Biochemist: The target is a bacterial addiction module antidote protein of the HigA family: MRDRMPPVHPGEILKEEFLKPLGISQTRLSLDTGMPQSRIQEIIAGKRGISADTAVRLATYFGNSAEFWLNCQTTHELEMMDFSGKRSAIITRVLPHALPTVSA

The starting nanobody is: QVQLQESGGGLVQPGGSLRLSCAASGFGSRLNFPNWVRQAPEKGLEWVSAIRGREGTIYYKDSVKGRFTVSRDNAKNTLYLQMNSLKPEDAAQYYCAKKGVDENGLRLYRGQGTQVTVSS

A model of the two together, with the target as the first chain:
């Protein structure tokens, strides 16, 4: 077992920062965004990630950006790689390309 | 603006106890995942313990389980770390940290830290 608290899933952010403060049930979210209740339940439970489709629907509904939701998803994915040790395993196995990276 | 301030550090002998406090202010996010991290000289940051969610699920690094107890007082916005049976390897600068949401996603906030020294 790793020595760290699990990373924050975007579903926890949806529940704690949006649904609870606004008094919105999962059923109401489903009706108003057109997403199946099972998709919403799985996202909140941490079993399903945020797709671009989900991000756009949530952003439209809550009045924020799709990028907010996708950033939360990306952060969670990368933190989970650190949390599980998978990033370290990949770094050991993948040799860097010899050519320098062009900076923007 | 978010502010975190740790206190309660000091010098103790091995086997001794200390209680750290962390006062928090300026958070607008409902996410409240307070945690303790530490950094020993010439080492990286090491996560120690956390409280997660409103139900208060508690997580500890394996090496501190049974010796450290994390708690919080939500009315005072204060996080505590009771450290018992301290070992020389526990000596470090201890920081409290919290995660909060801004317009770009999830962000981590950390205080300036308080020093714990364990010497025989």
């Amino acid at each position: 077992m790793r020595d760290r608290m699990p990373p924050v899933h975007p579903g926890e952010i949806l529940k704690e920062e949006f649904l609870k403060p606004l008094g919105i049930s999962q059923t109401r979210l489903s009706l108003d965004t057109g997403m199946p209740q099972s998709r919403i339940q799985e996202i909140i439970a941490g079993k399903r990630g945020i797709s671009a489709d989900t991000a756009v629907r949530l952003a439209t509904y809550f009045g924020n950006s799709a990028e907010f939701w996708l950033n939360c998803q990306t952060t969670h994915e990368l933190e989970m790689m650190d949390f599980s040790g998978k990033r370290s395993a990949i770094i050991t196995r993948v040799l860097p390309h010899a050519l320098p990276t062009v900076s923007a | 603006q978010v502010q975190l301030q740790e206190s309660g550090g000091g010098l103790v002998q091995p086997g001794g106890s200390l209680r750290l406090s962390c006062a928090a202010s300026g958070f607008g996010s409902r996410l409240n995942f307070p945690n303790w991290v530490r950094q020993a000289p010439e080492k990286g940051l090491e996560w120690v313990s956390a409280i997660r969610g409103r139900e208060g699920t508690i997580y500890y690094k394996d090496s501190v389980k049974g010796r450290f107890t994390v708690s919080r007082d939500n009315a005072k916005n204060t996080l505590y770390l009771q450290m018992n049976s301290l070992k020389p390897e526990d000596a470090a600068q201890y920081y409290c940290a919290k995660k909060g949401v801004d317009e770009n996603g999830l962000r981590l906030y950390r205080g300036q830290g308080t020093q714990v020294t364990v010497s025989s």

How does it sit, numbering each chain sequentially?

Structural biologist: Its CDR1 lies against target E16 and E17, CDR2 and framework W47 cover the loop around target M5, and CDR3 reaches target F68 and E79. All structures and verdicts on binding here are computed, not measured.

Biochemist: Take G to T at position 28 and F to V at 33. G28 has no stable contact, while F33 rests on target V8 and E12. Is this candidate a stronger binder?

Structural biologist: Yes, it's predicted stronger and becomes the reference, the design we build on. T28 stays uninvolved, V33 meets target M5, and binder L31 gains target E12. The smaller valine may let CDR1 settle, though either replacement could be responsible.

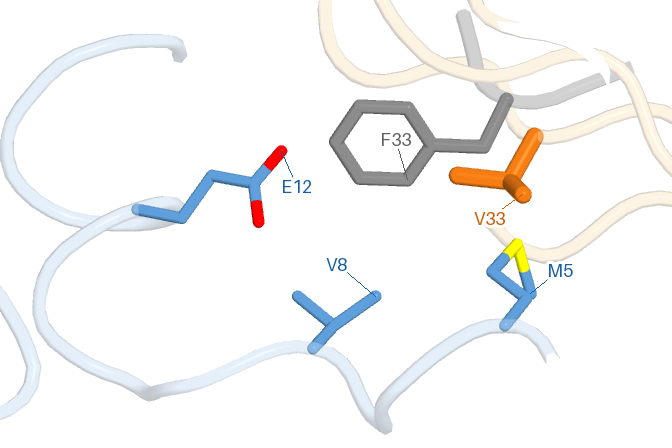
F to V at position 33, with the old side chain gray, the new one orange, and target M5, V8 and E12 blue. Throughout, dashed lines are the polar contacts of just the one model drawn; the description keeps to bonds found in a majority of the models.

Biochemist: Next, R to G at 52, D to T at 102 and N to R at 104. R52 grips target M5 through V8 and salt-bridges E12, D102 grazes target F68, and N104's backbone bonds to target N71. Should I worry?

Structural biologist: Yes, predicted binding worsens greatly. T102 and R104 keep those contacts, but G52 holds nothing and the nanobody shifts. Removing the side chain covering the target loop is the likeliest cause.

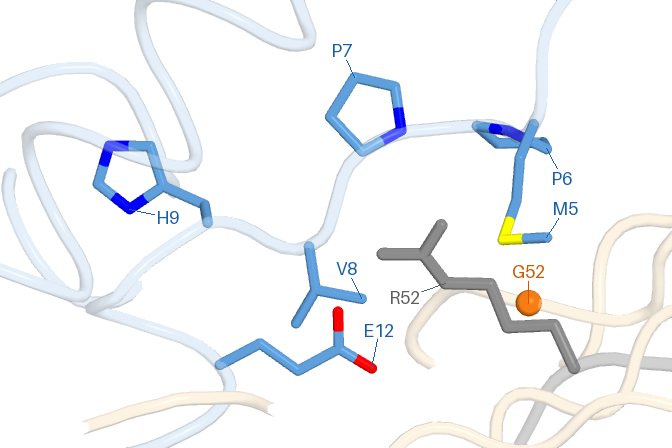
R to G at position 52, with target M5 through H9 and E12.

Biochemist: How does P to E at position 34 fare? That proline has no lasting target contact.

Structural biologist: Far better in the predictions, making it the reference. E34 has no lasting contact either, but binder N35 and W47 take over target M5, and V33 moves to target P6. Replacing a rigid proline may relax the backbone, though the contacts don't explain so large a gain.

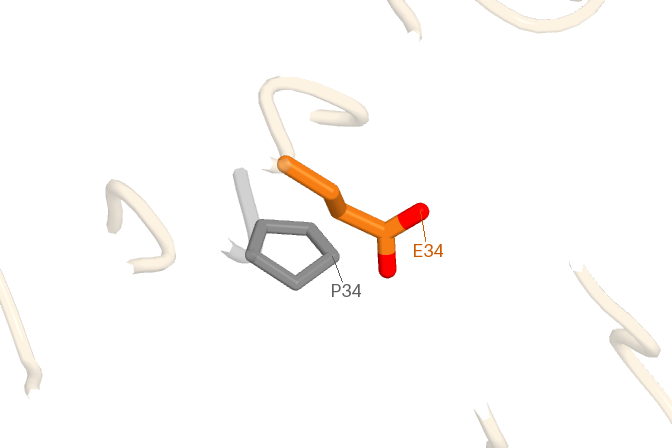
P to E at position 34, with no target residue close enough to draw.

Biochemist: Do V to I at 33 and L to K at 106 strengthen binding? V33 touches target P6, and L106 sits against target V8, I13 and T75.

Structural biologist: No, it's predicted weaker. I33 moves to target M5. K106 keeps the packing, bonds to target V8's backbone and salt-bridges E79. Burying a charge may cost more than those bonds repay, but isoleucine could contribute.

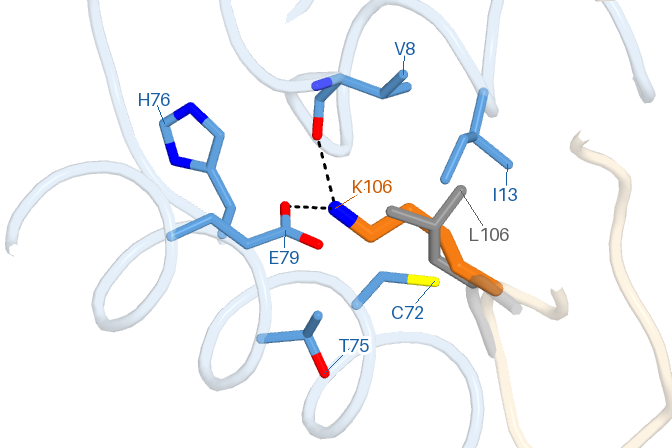
L to K at position 106, with target V8, I13, T75 and E79.

Biochemist: Consider R to F at 30, N to Q at 35 and A to K at 50. R30 bonds to target E16 and E17 and touches P21, while N35 and A50 meet target M5 and P6 respectively. Might this wreck binding?

Structural biologist: It's expected to suffer. F30 loses the E16 bond, Q35 disengages and K50 moves to M5. Longer side chains may fit poorly beside the target loop.

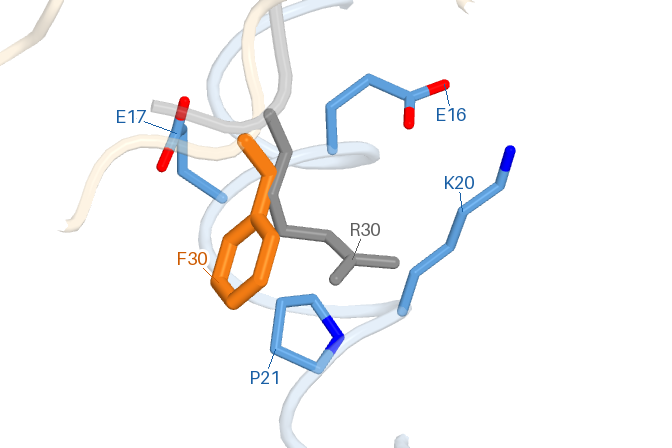
R to F at position 30, with target E16, E17 and P21.

Biochemist: How about L to N at 31 and L to D at 108? L31 nestles against target V8, I13 and E17, and L108 against target M5.

Structural biologist: The model has it faring worse. N31 retains only a backbone bond to E17, and D108 lies near target E79. Lost hydrophobic packing and charge repulsion are both plausible.

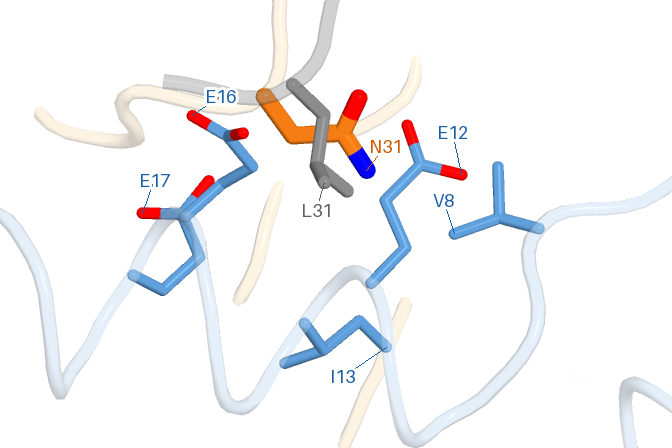
L to N at position 31, with target V8, I13 and E17.

Biochemist: Now L to F at 31, N to M at 35 and L to N at 106. Both leucines cover target V8 and I13, and N35 touches target M5. Stronger?

Structural biologist: No, weaker by prediction. M35 keeps its contact, but F31 leaves I13 for target E12 and E16, and N106 holds only I13. The hydrophobic patch is probably less well covered.

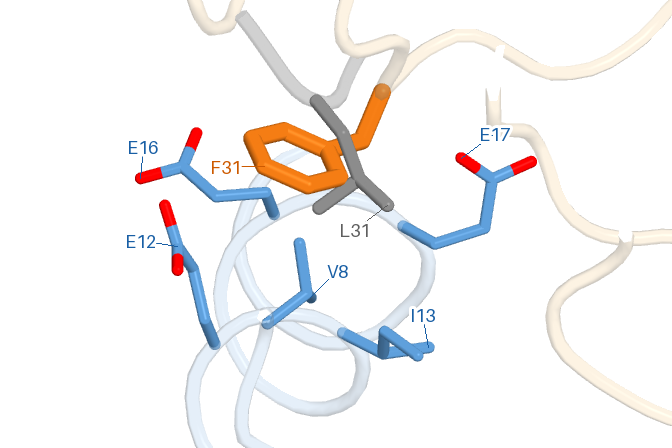
L to F at position 31, with target V8, E12, I13 and E16.

Biochemist: Should I worry about R to N at 30, K to Y at 99 and E to D at 103? R30 contacts target E16, E17 and P21. K99 contacts target M5 and P6 and salt-bridges E79. E103 skims target S65 and F68.

Structural biologist: Yes, computed binding worsens. N30 loses P21, D103 changes little, and Y99 rests on target V8 instead. I suspect the missing salt bridge, though this candidate doesn't isolate it.

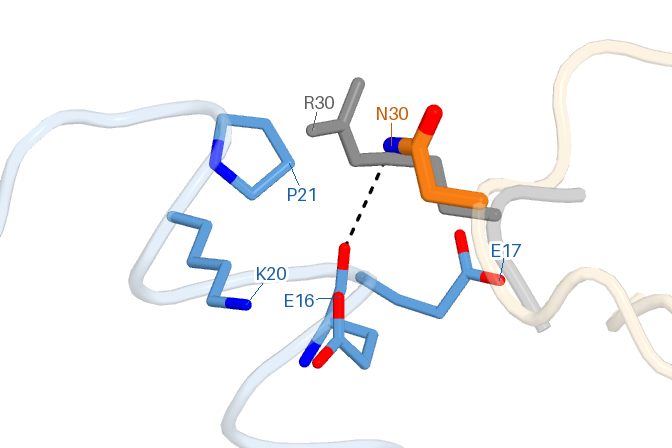
R to N at position 30, with target E16, E17 and P21.

Biochemist: How does L to S at 31 fare alone, replacing the leucine on target V8, I13 and E17?

Structural biologist: Worse, as modelled. Serine adds a hydrogen bond to E17 but abandons V8 and I13, suggesting that nonpolar packing matters more here.

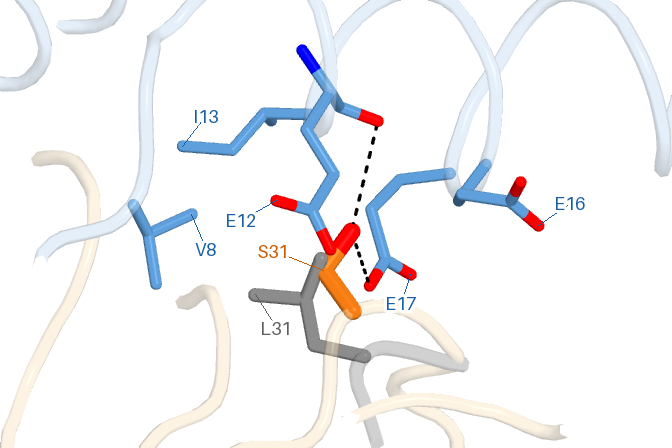
L to S at position 31, with target V8, I13 and E17.

Biochemist: Is binding stronger with S to G at 29 and N to D at 35? S29 hydrogen-bonds to target E17, and N35 leans on target M5.

Structural biologist: No, it's predicted weaker. Both new residues merely brush those partners. Glycine lacks the bonding hydroxyl, and a charged aspartate may suit methionine poorly.

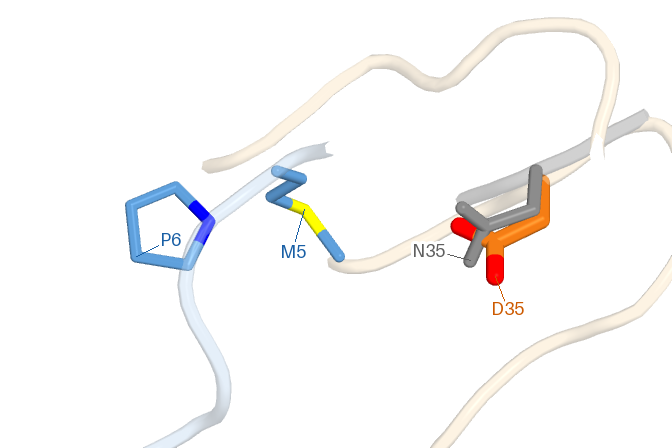
N to D at position 35, with target M5 and P6.

Biochemist: Take L to V at 31 and G to M at 105. L31 covers target V8, I13 and E17, while G105 grazes target F68 and C72. Any cause for concern?

Structural biologist: Yes, predicted binding falls sharply. V31 misses V8 and M105 only skims F68. Binder N104 also loses target N71, and L106 loses target T75. Valine may be too short, and methionine may distort CDR3.

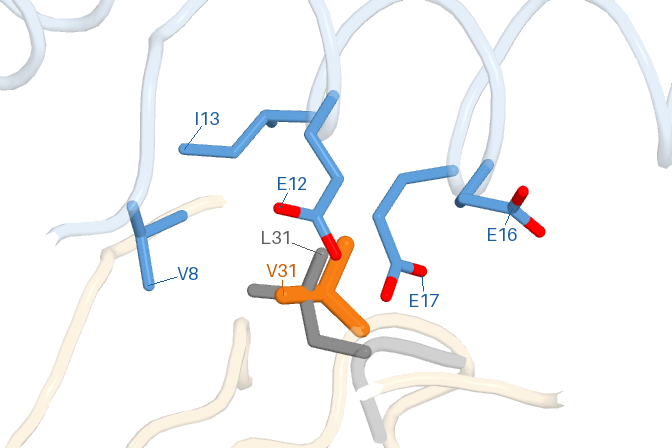
L to V at position 31, with target V8, I13, E16 and E17.

Biochemist: How does R to F at 52 compare? The arginine lies on target P6, bonds to P7's backbone and salt-bridges E12.

Structural biologist: It's predicted to fare about equally, so the reference stands. The ring covers target P6 and V8, apparently making up for the lost polar bonds.

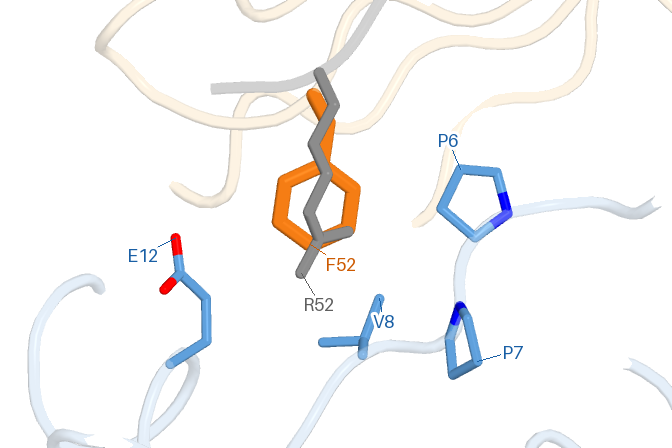
R to F at position 52, with target P6, P7, V8 and E12.

Biochemist: Combine R to F at 52 with R to S at 30 and I to T at 58. R52 has those same partners, R30 contacts target E16, E17 and P21, and I58 has no regular partner. Stronger?

Structural biologist: Yes, predicted stronger, and now the reference. F52 spans target P6, V8 and E12, S30 keeps just the backbone bond to E17, and T58 stays free. Since F52 alone was neutral, the other replacements probably contribute, but the contacts don't show how.

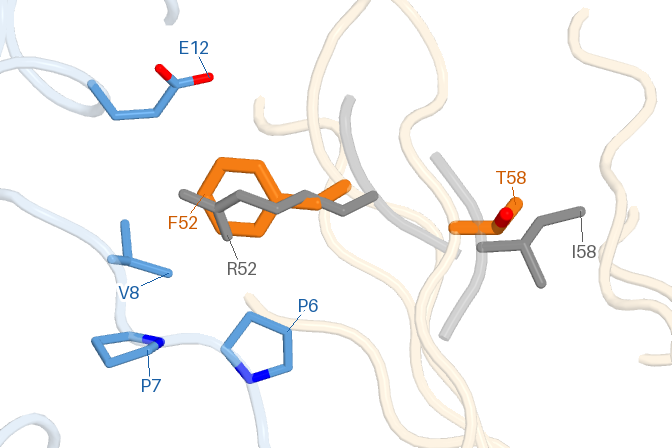
R to F at position 52 and I to T at 58, with target P6, V8 and E12.

Biochemist: Could S to R at 29 and G to R at 53 hurt? S29 bonds to target E17, and G53 brushes target E12.

Structural biologist: Yes, modelled binding is much worse. R29 salt-bridges E17 and touches target P21, while R53 finds no partner. Binder S30 loses its E17 bond and F52 loses target V8, so the bulky arginines may displace their neighbours.

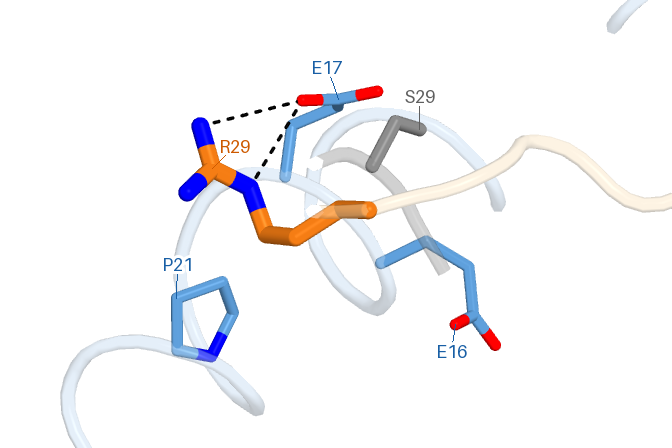
S to R at position 29, with the old binder laid onto the new pose beside target E16, E17 and P21.

Biochemist: How does K to Y at 99 fare by itself? The lysine pairs with target E79.

Structural biologist: Far worse, the predictions say. Tyrosine lies against target M5 and V8, which apparently cannot replace the charge pair.

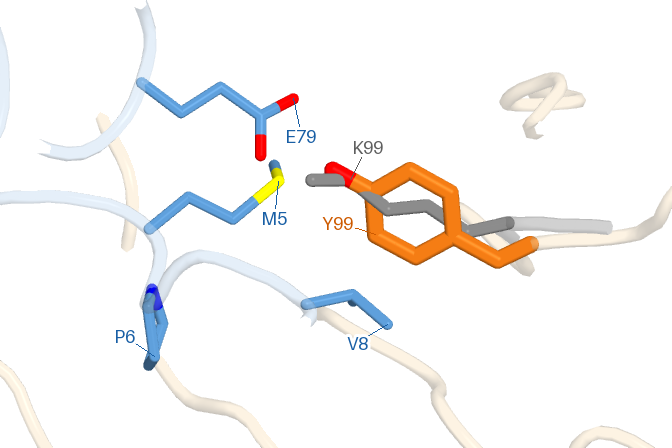
K to Y at position 99, with target M5, V8 and E79.

Biochemist: And S to N at 30, F to R at 52 and R to S at 54? S30 bonds to target E17, F52 covers target P6, V8 and E12, and R54 salt-bridges target E16 near K20. Stronger?

Structural biologist: No, it's expected to be weaker. N30 adds a bond to target E16's backbone and R52 regains its polar bonds, but S54 is out of contact. Losing the E16 salt bridge or the ring's packing may outweigh those gains.

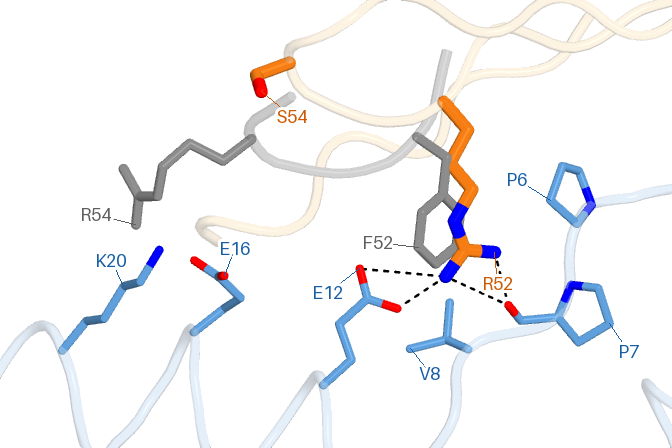
F to R at position 52 and R to S at 54, with target P6, E12, E16 and K20.

Biochemist: Which design comes out best?

Structural biologist: The one carrying T28, S30, V33, E34, F52 and T58, with a confidently modelled interface and far better predicted binding than the start: QVQLQESGGGLVQPGGSLRLSCAASGFTSSLNVENWVRQAPEKGLEWVSAIFGREGTTYYKDSVKGRFTVSRDNAKNTLYLQMNSLKPEDAAQYYCAKKGVDENGLRLYRGQGTQVTVSS

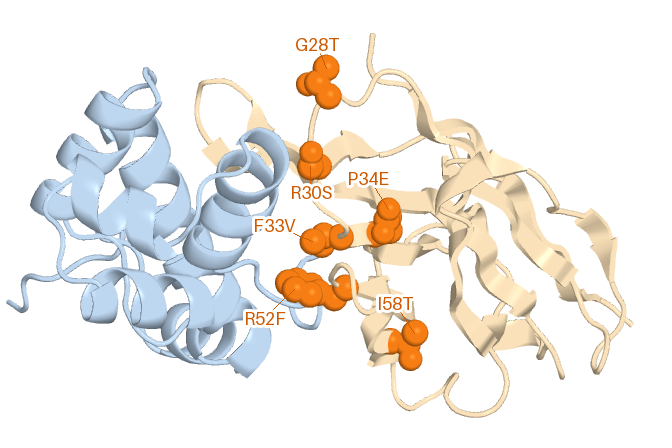
The final complex, with the target pale blue, the binder pale orange and side chains that differ from the start as orange spheres.

Biochemist: So what does this target want?

Structural biologist: The predictions favor leucines at binder positions 31 and 106 for the patch around target V8 and I13, and lysine at 99 opposite target E79. Position 52 wants a large side chain, phenylalanine or arginine, over target P6. Binder N35, W47 and L108 surround target M5, and glutamate beats proline at 34, seemingly indirectly.

With less certainty, since these changed in groups, they favor keeping S29 for target E17, R54 for target E16, and glycines at 53 and 105. Avoid polar replacements for the interface leucines, even when they add a hydrogen bond or salt bridge.